Researcher: The target is the bacterial RNA-binding protein KhpA: MKEFIEYLVKQLVNKPDEVEVDETADNGSFAYKIKVANEDMGIVIGKEGKNIKSIRNLAKSKAIKENIRINIELLETSEVM

The starting nanobody is: EVQLVESGGRLVRTGGSLRLSCAASGSTSSITLMGWFRQAPGKEREVVALINPNNGNAWHADFVKGRFTISRDNAKNTVYLQMNSLKPEDTAVYYCAADTRKSVDLYWGQGTQVTVSS

Structure prediction before any mutation:
Amino acid sequence: MKEFIEYLVKQLVNKPDEVEVDETADNGSFAYKIKVANEDMGIVIGKEGKNIKSIRNLAKSKAIKENIRINIELLETSEVM
Amino acid sequence: EVQLVESGGRLVRTGGSLRLSCAASGSTSSITLMGWFRQAPGKEREVVALINPNNGNAWHADFVKGRFTISRDNAKNTVYLQMNSLKPEDTAVYYCAADTRKSVDLYWGQGTQVTVSS
């Protein structure tokens, strides 16, 4: 699942090397936190929020097939390291 | 389960300034991102600015950088959009949006009209 979400996000963004997806266990489900370069935040959201919605729908469809529960959260990457 | 209420939209002259507010209520602890979109006539809503309400990290679209600033007041679950150096092309309905840990869709406010006259 983590790698699938990474793949989807990397296809959209200008800085795929800065994409991080963190997986944590969360009371019988898995939480996925998507971090992208600051400049890519608007791209991942997309017009009307359609890009983040599509990522979530695809991931939830895969989760149903694998009989797991997931939640997906978009977080920006902190600026300047 | 999250409600968003925008305010502050009005008519201003080119070069003017305006501050929009968005108050969040309901299950606000689940909010991971808030922001502003705008919709000009005949266009889809485009993202203008985003803020992480937990750490204050902000993002601004290139077409508003240097002119618009998003900010927050965590005590009131409110985000603001300070709009300076307004142009006629900034004329749109401005929508507040929120993202949560558990939703597929963004939560949307009802929108507030901003009109910039030449």

Modeller: Every structure and every effect on binding here is computed by a prediction model rather than measured.

Researcher: With residues numbered sequentially along each chain, what does the binder's framework replacement W59L do?

Modeller: It is predicted to destabilize the complex severely. W59 lies against target N38, E39, M41 and G42 and hydrogen bonds to the N38 backbone. With leucine, no reliable binding mode emerges, probably because it offers neither the broad ring nor its hydrogen bond donor.

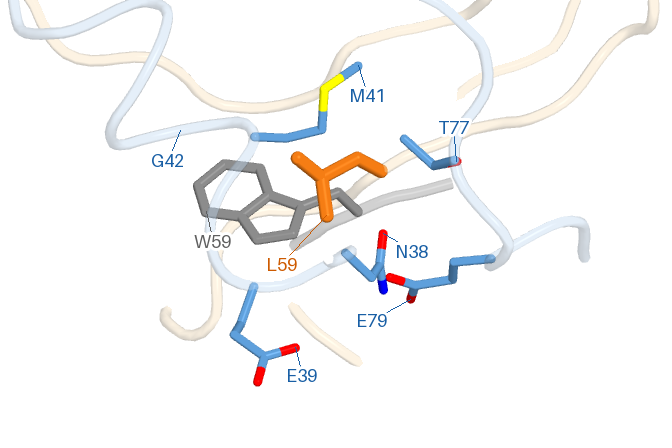
W59L, with the old side chain gray, the new one orange, and target residues including N38, E39, M41 and G42 blue. These views use one predicted model apiece and draw its polar contacts as dashes; the text goes by what most predictions agree on, which may be fewer bonds.

Researcher: And N57Y, in CDR2?

Modeller: That comes out ahead in the prediction and becomes the running best. Both side chains rest against target E76, while binder E44 gains contact with target K47. The ring may cover E76 better, though the contacts leave the cause open.

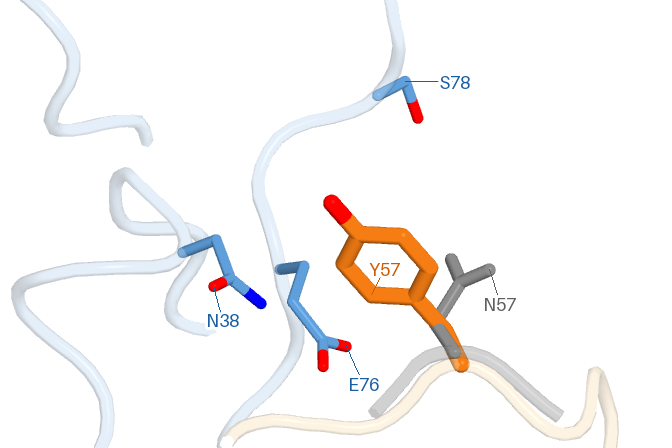
N57Y beside target N38, E76 and S78.

Researcher: Building on Y57, how does D99W+L106V in CDR3 fare?

Modeller: It is predicted to weaken binding greatly. Binder D99 forms a salt bridge with target R56, and binder L106 touches target G49, but the variant cannot be placed with confidence. Losing the charge pair is a plausible cause, although this trial cannot separate the replacements.

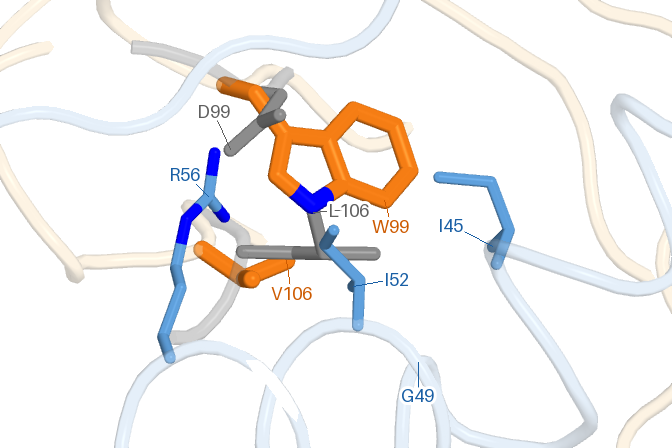
D99W+L106V laid onto the earlier design's pose, near target G49 and R56.

Researcher: What about Y57N+D105P?

Modeller: The pair scores far below the running best, with no dependable pose. It undoes the tyrosine at target E76 and removes the salt bridge from CDR3's D105 to target K53. Proline also restricts the backbone, which may distort the loop.

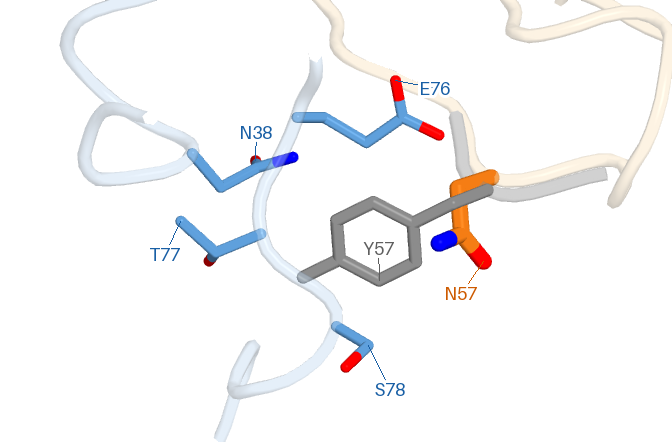
Y57N near target N38, E76, T77 and S78.

Researcher: Suppose the replacements are W59M+V104A.

Modeller: Together they are predicted to be strongly deleterious, leaving the binding mode uncertain. Methionine replaces the ring covering target N38, E39, M41 and G42, while alanine trims a CDR3 valine lying against target K53 and K60. Either loss of nonpolar surface could matter.

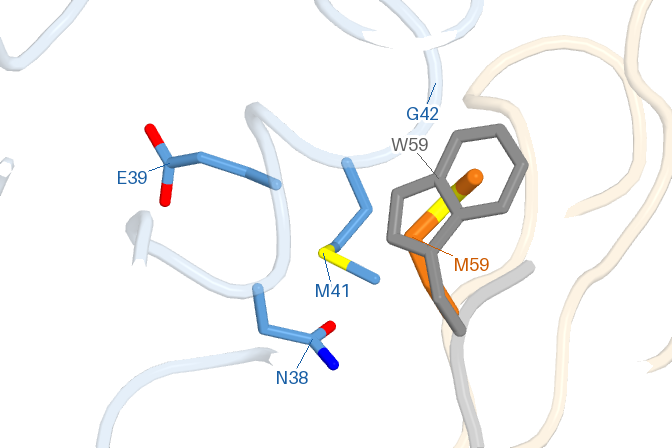
W59M with target N38, E39, M41 and G42.

Researcher: What happens with L33H in CDR1?

Modeller: It is predicted to be neutral, so L33 stays. Leucine contacts target M41 and I45. Histidine keeps M41, trades I45 for target L74, and hydrogen bonds to the L74 backbone and target E76. Meanwhile, binder A58 loses its backbone hydrogen bond to target N38, so gains and losses may cancel.

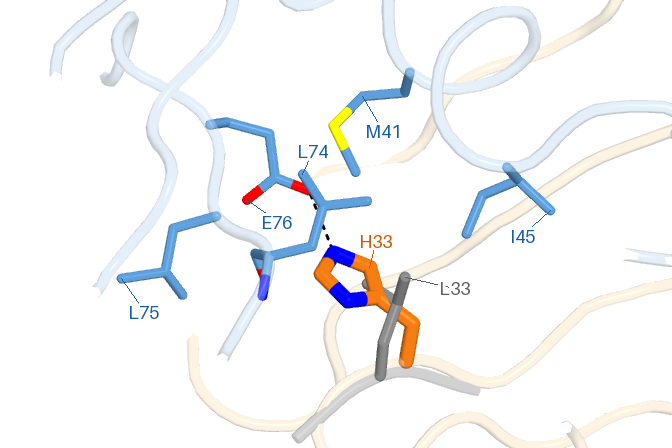
L33H among target M41, I45, L74 and E76.

Researcher: And its neighbour, with T32R?

Modeller: That falls far behind in the prediction. T32 sits against target E73, so arginine might look like a natural partner for the acid, yet no convincing complex forms. Perhaps the site lacks room for so long a side chain.

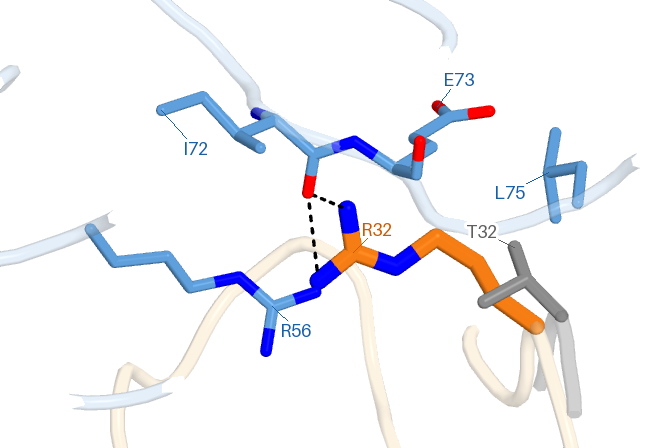
T32R near target R56, I72, E73 and L75.

Researcher: What does D99L do alone?

Modeller: It is predicted to destabilize the complex sharply, and the binder finds no settled position. Leucine is close to aspartate in size but cannot form the salt bridge to target R56, suggesting that the carboxylate matters here.

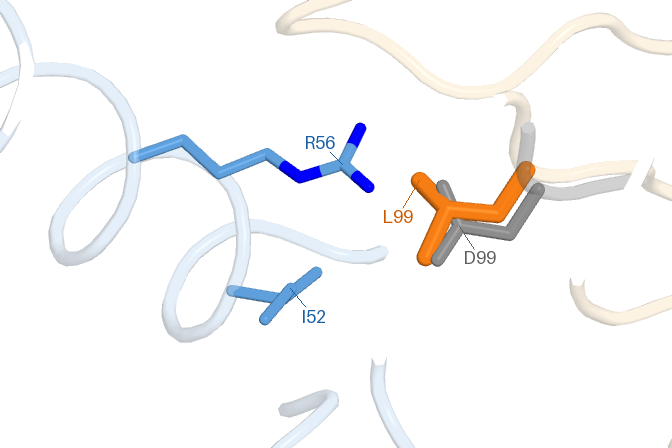
D99L beside target I52 and R56.

Researcher: How does V104L compare?

Modeller: It scores below the running best. Valine nestles against target K53 and K60, whereas leucine holds no consistent contact with the target. The compact, beta-branched valine may fit better along the hydrocarbon stems of those lysines.

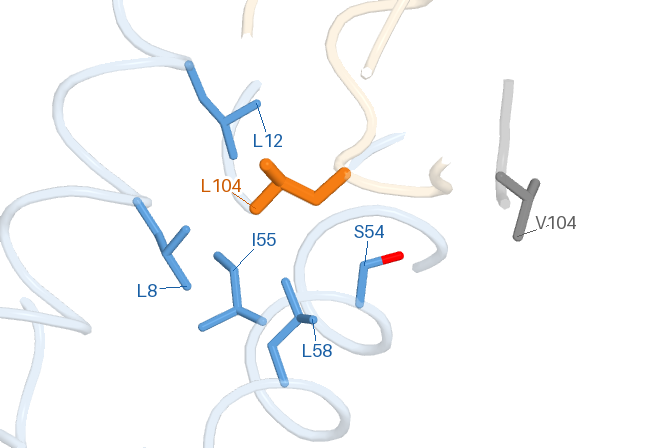
V104L, with the old binder laid onto the new pose, near target L8, L12, S54, I55 and L58.

Researcher: Back in CDR2, what about Y57R?

Modeller: It is predicted to weaken binding. Arginine keeps the contact with target E76, adds a salt bridge to it and hydrogen bonds to target S78. These contacts do not explain the decline, and they show that extra polar bonds need not improve a design.

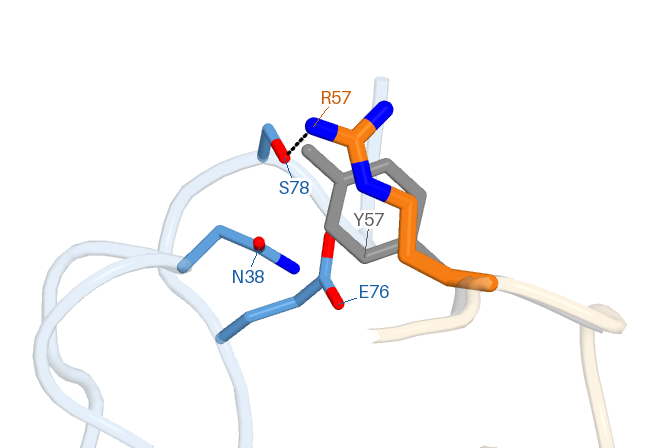
Y57R with target N38, E76 and S78.

Researcher: How does T32N+T100E, spanning CDR1 and CDR3, turn out?

Modeller: It comes out behind in the prediction. Asparagine retains target E73 and adds a hydrogen bond to the target's L74 backbone. Binder T100 only grazes target R56 and I72, and glutamate grazes just R56. Binder L33 also reaches L74, and binder R101 gains a salt bridge to E73, so the contacts offer no clear reason for the drop.

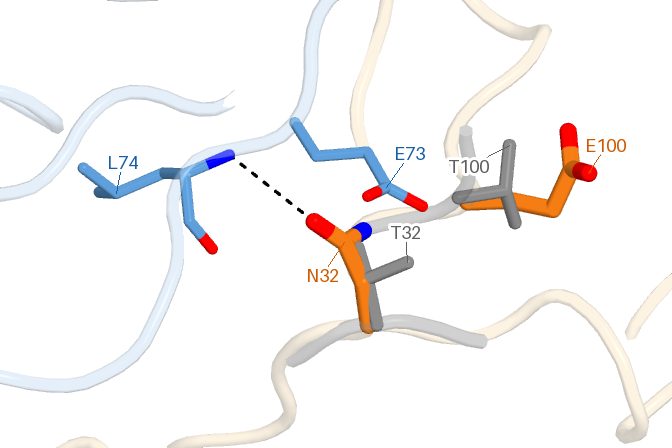
T32N+T100E near target E73 and L74.

Researcher: What is the effect of D105Y?

Modeller: It is predicted to be highly deleterious, with no trustworthy pose. Aspartate both touches target K53 and pairs with its charge. Tyrosine is neutral and much bulkier, and either difference could be responsible.

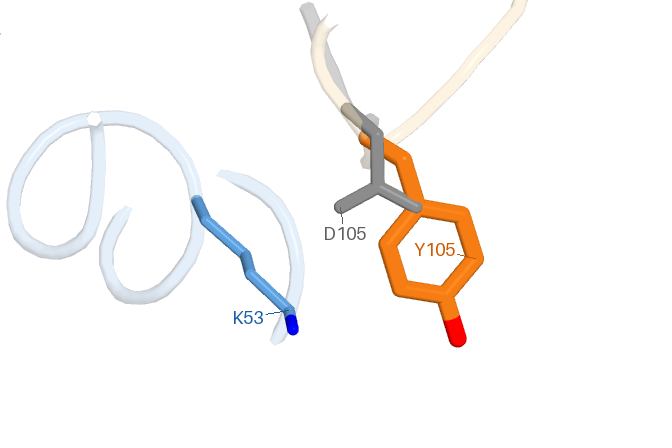
D105Y beside target K53.

Researcher: And Y57R+D99L together?

Modeller: They score far below the running best, and the binder's placement is unresolved. The tyrosine against target E76 and the salt bridge to target R56 are both gone. Since D99L alone does similar damage, it probably accounts for much of this.

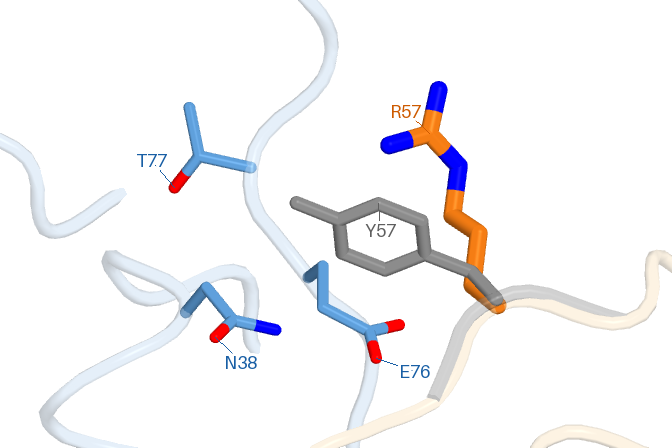
Y57R, with the variant laid onto the earlier design's pose, near target N38, E76 and T77.

Researcher: What if the charge is kept, with D99E?

Modeller: That is also predicted to weaken binding greatly, and no reliable complex appears. Glutamate is just one methylene longer, so the pairing with target R56 seems to depend on aspartate's reach as well as its charge.

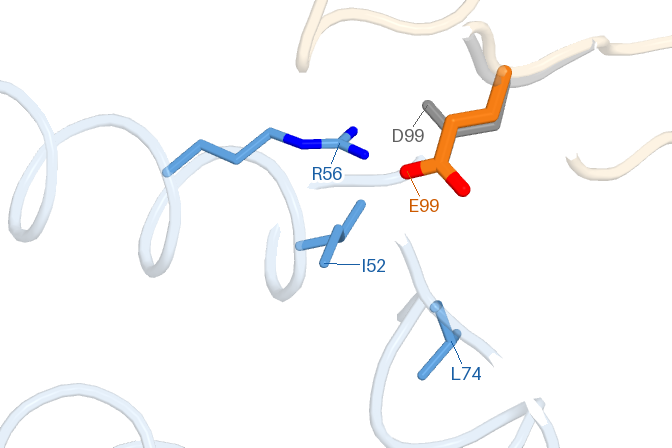
D99E laid onto the earlier design's pose, near target I52, R56 and L74.

Researcher: How does Y57K fare?

Modeller: It is predicted to stabilize the complex and becomes the running best. Like tyrosine, lysine lies against target E76, with no salt bridge modelled, while the backbone of binder S103 gains a hydrogen bond to target R56. Charge alone cannot explain the benefit, because arginine fares worse than tyrosine in the same background.

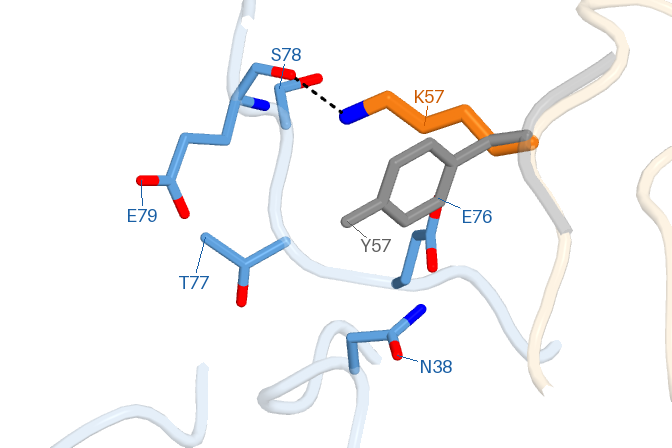
Y57K near target N38, E76, S78 and E79.

Researcher: With K57 in place, what does D99L+V104L do?

Modeller: It lands far behind in the prediction, without a credible pose. It removes the salt bridge to target R56 along with the valine touching target K53, R56 and K60. Each replacement is unfavorable alone in earlier trials, so both may contribute.

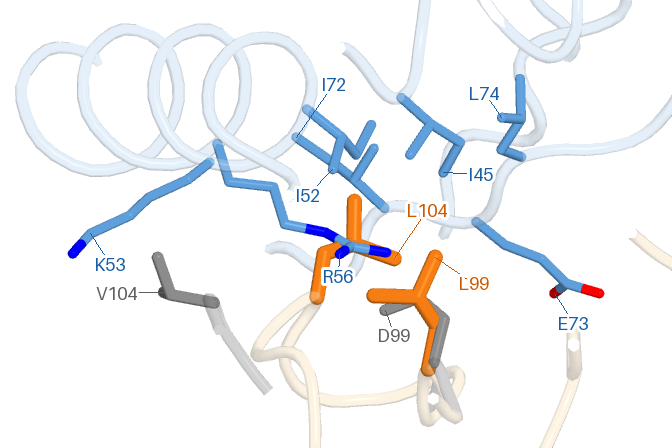
D99L+V104L laid onto the earlier design's pose, near target I52, K53, R56 and I72.

Researcher: What about K57R+K102W?

Modeller: The pair is predicted to strengthen binding and is carried forward as the running best. Arginine adds a salt bridge to target E76. In CDR3, K102 only brushes target N71, whereas tryptophan rests against it, and binder R101 now does too. Given arginine's earlier result, the ring may be the useful part, but neither replacement is isolated here.

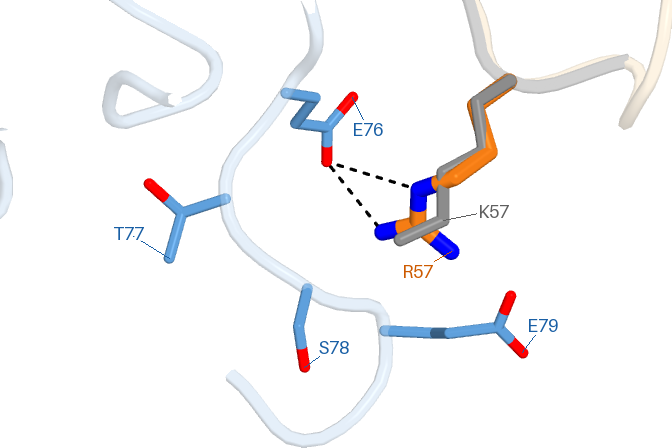
K57R beside target E76, T77, S78 and E79.

Researcher: And D99S+R101S on that design?

Modeller: It is predicted to destabilize the complex heavily. Binder S99 makes a hydrogen bond to target R56 in place of the salt bridge. Binder S101 still touches target N71 but lacks R101's backbone pairing with target I72. Elsewhere, binder L33, A58 and V104 lose contacts with target M41, N38 and K53, respectively. New ones from binder L50 to target I45 and binder N52 to target E76 apparently do not compensate.

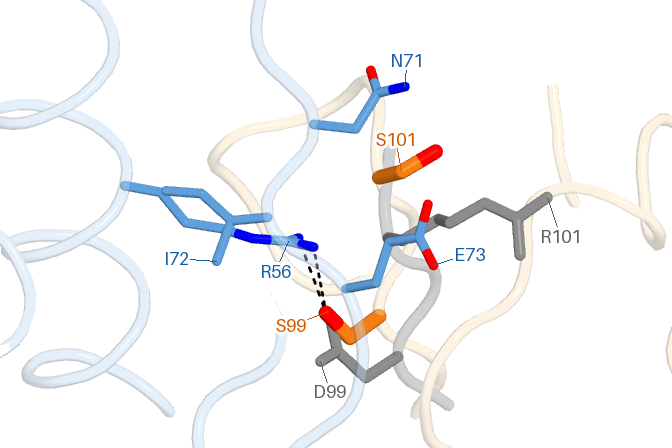
D99S+R101S with target R56, N71, I72 and E73.

Researcher: Which design is best overall?

Modeller: The one carrying N57R+K102W relative to the start. It comes out far ahead of the start in the prediction, with moderate confidence in its interface.

Its sequence is: EVQLVESGGRLVRTGGSLRLSCAASGSTSSITLMGWFRQAPGKEREVVALINPNNGRAWHADFVKGRFTISRDNAKNTVYLQMNSLKPEDTAVYYCAADTRWSVDLYWGQGTQVTVSS

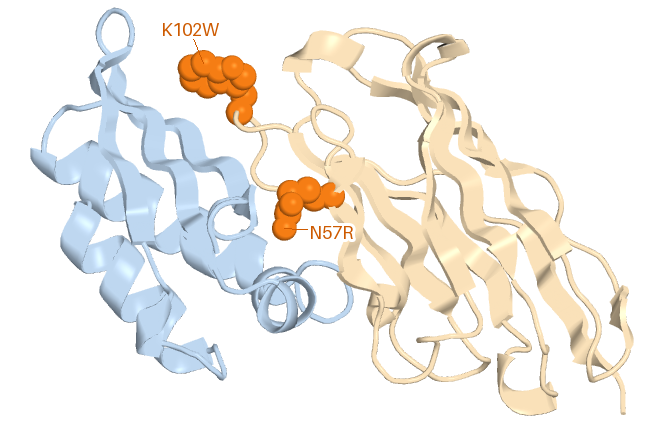
The final complex, with the target pale blue, the binder pale orange and the side chains changed by N57R+K102W as orange spheres.

Researcher: What does this target want from a binder?

Modeller: The predictions favor a CDR3 that complements the target's basic helical face, with binder D99 and D105 pairing with target R56 and K53, and a compact V104 alongside. They also favor binder W59 spread over target N38, M41 and G42. In the modelled complex, binder L33, F37 and L50 add nonpolar contacts around target M41 and I45, while binder E44 and R45 pair with target K50 and E48. Of these, only position 33 is varied, and it tolerates histidine.

Along the target's strands, the predictions favor keeping binder T32 against target E73, and placing either lysine at binder position 57 or arginine there together with W102 against target N71. They argue against lengthening or neutralizing the binder's D99, replacing D105, shrinking W59, or enlarging T32 or V104, and against assuming that an added hydrogen bond or salt bridge must help.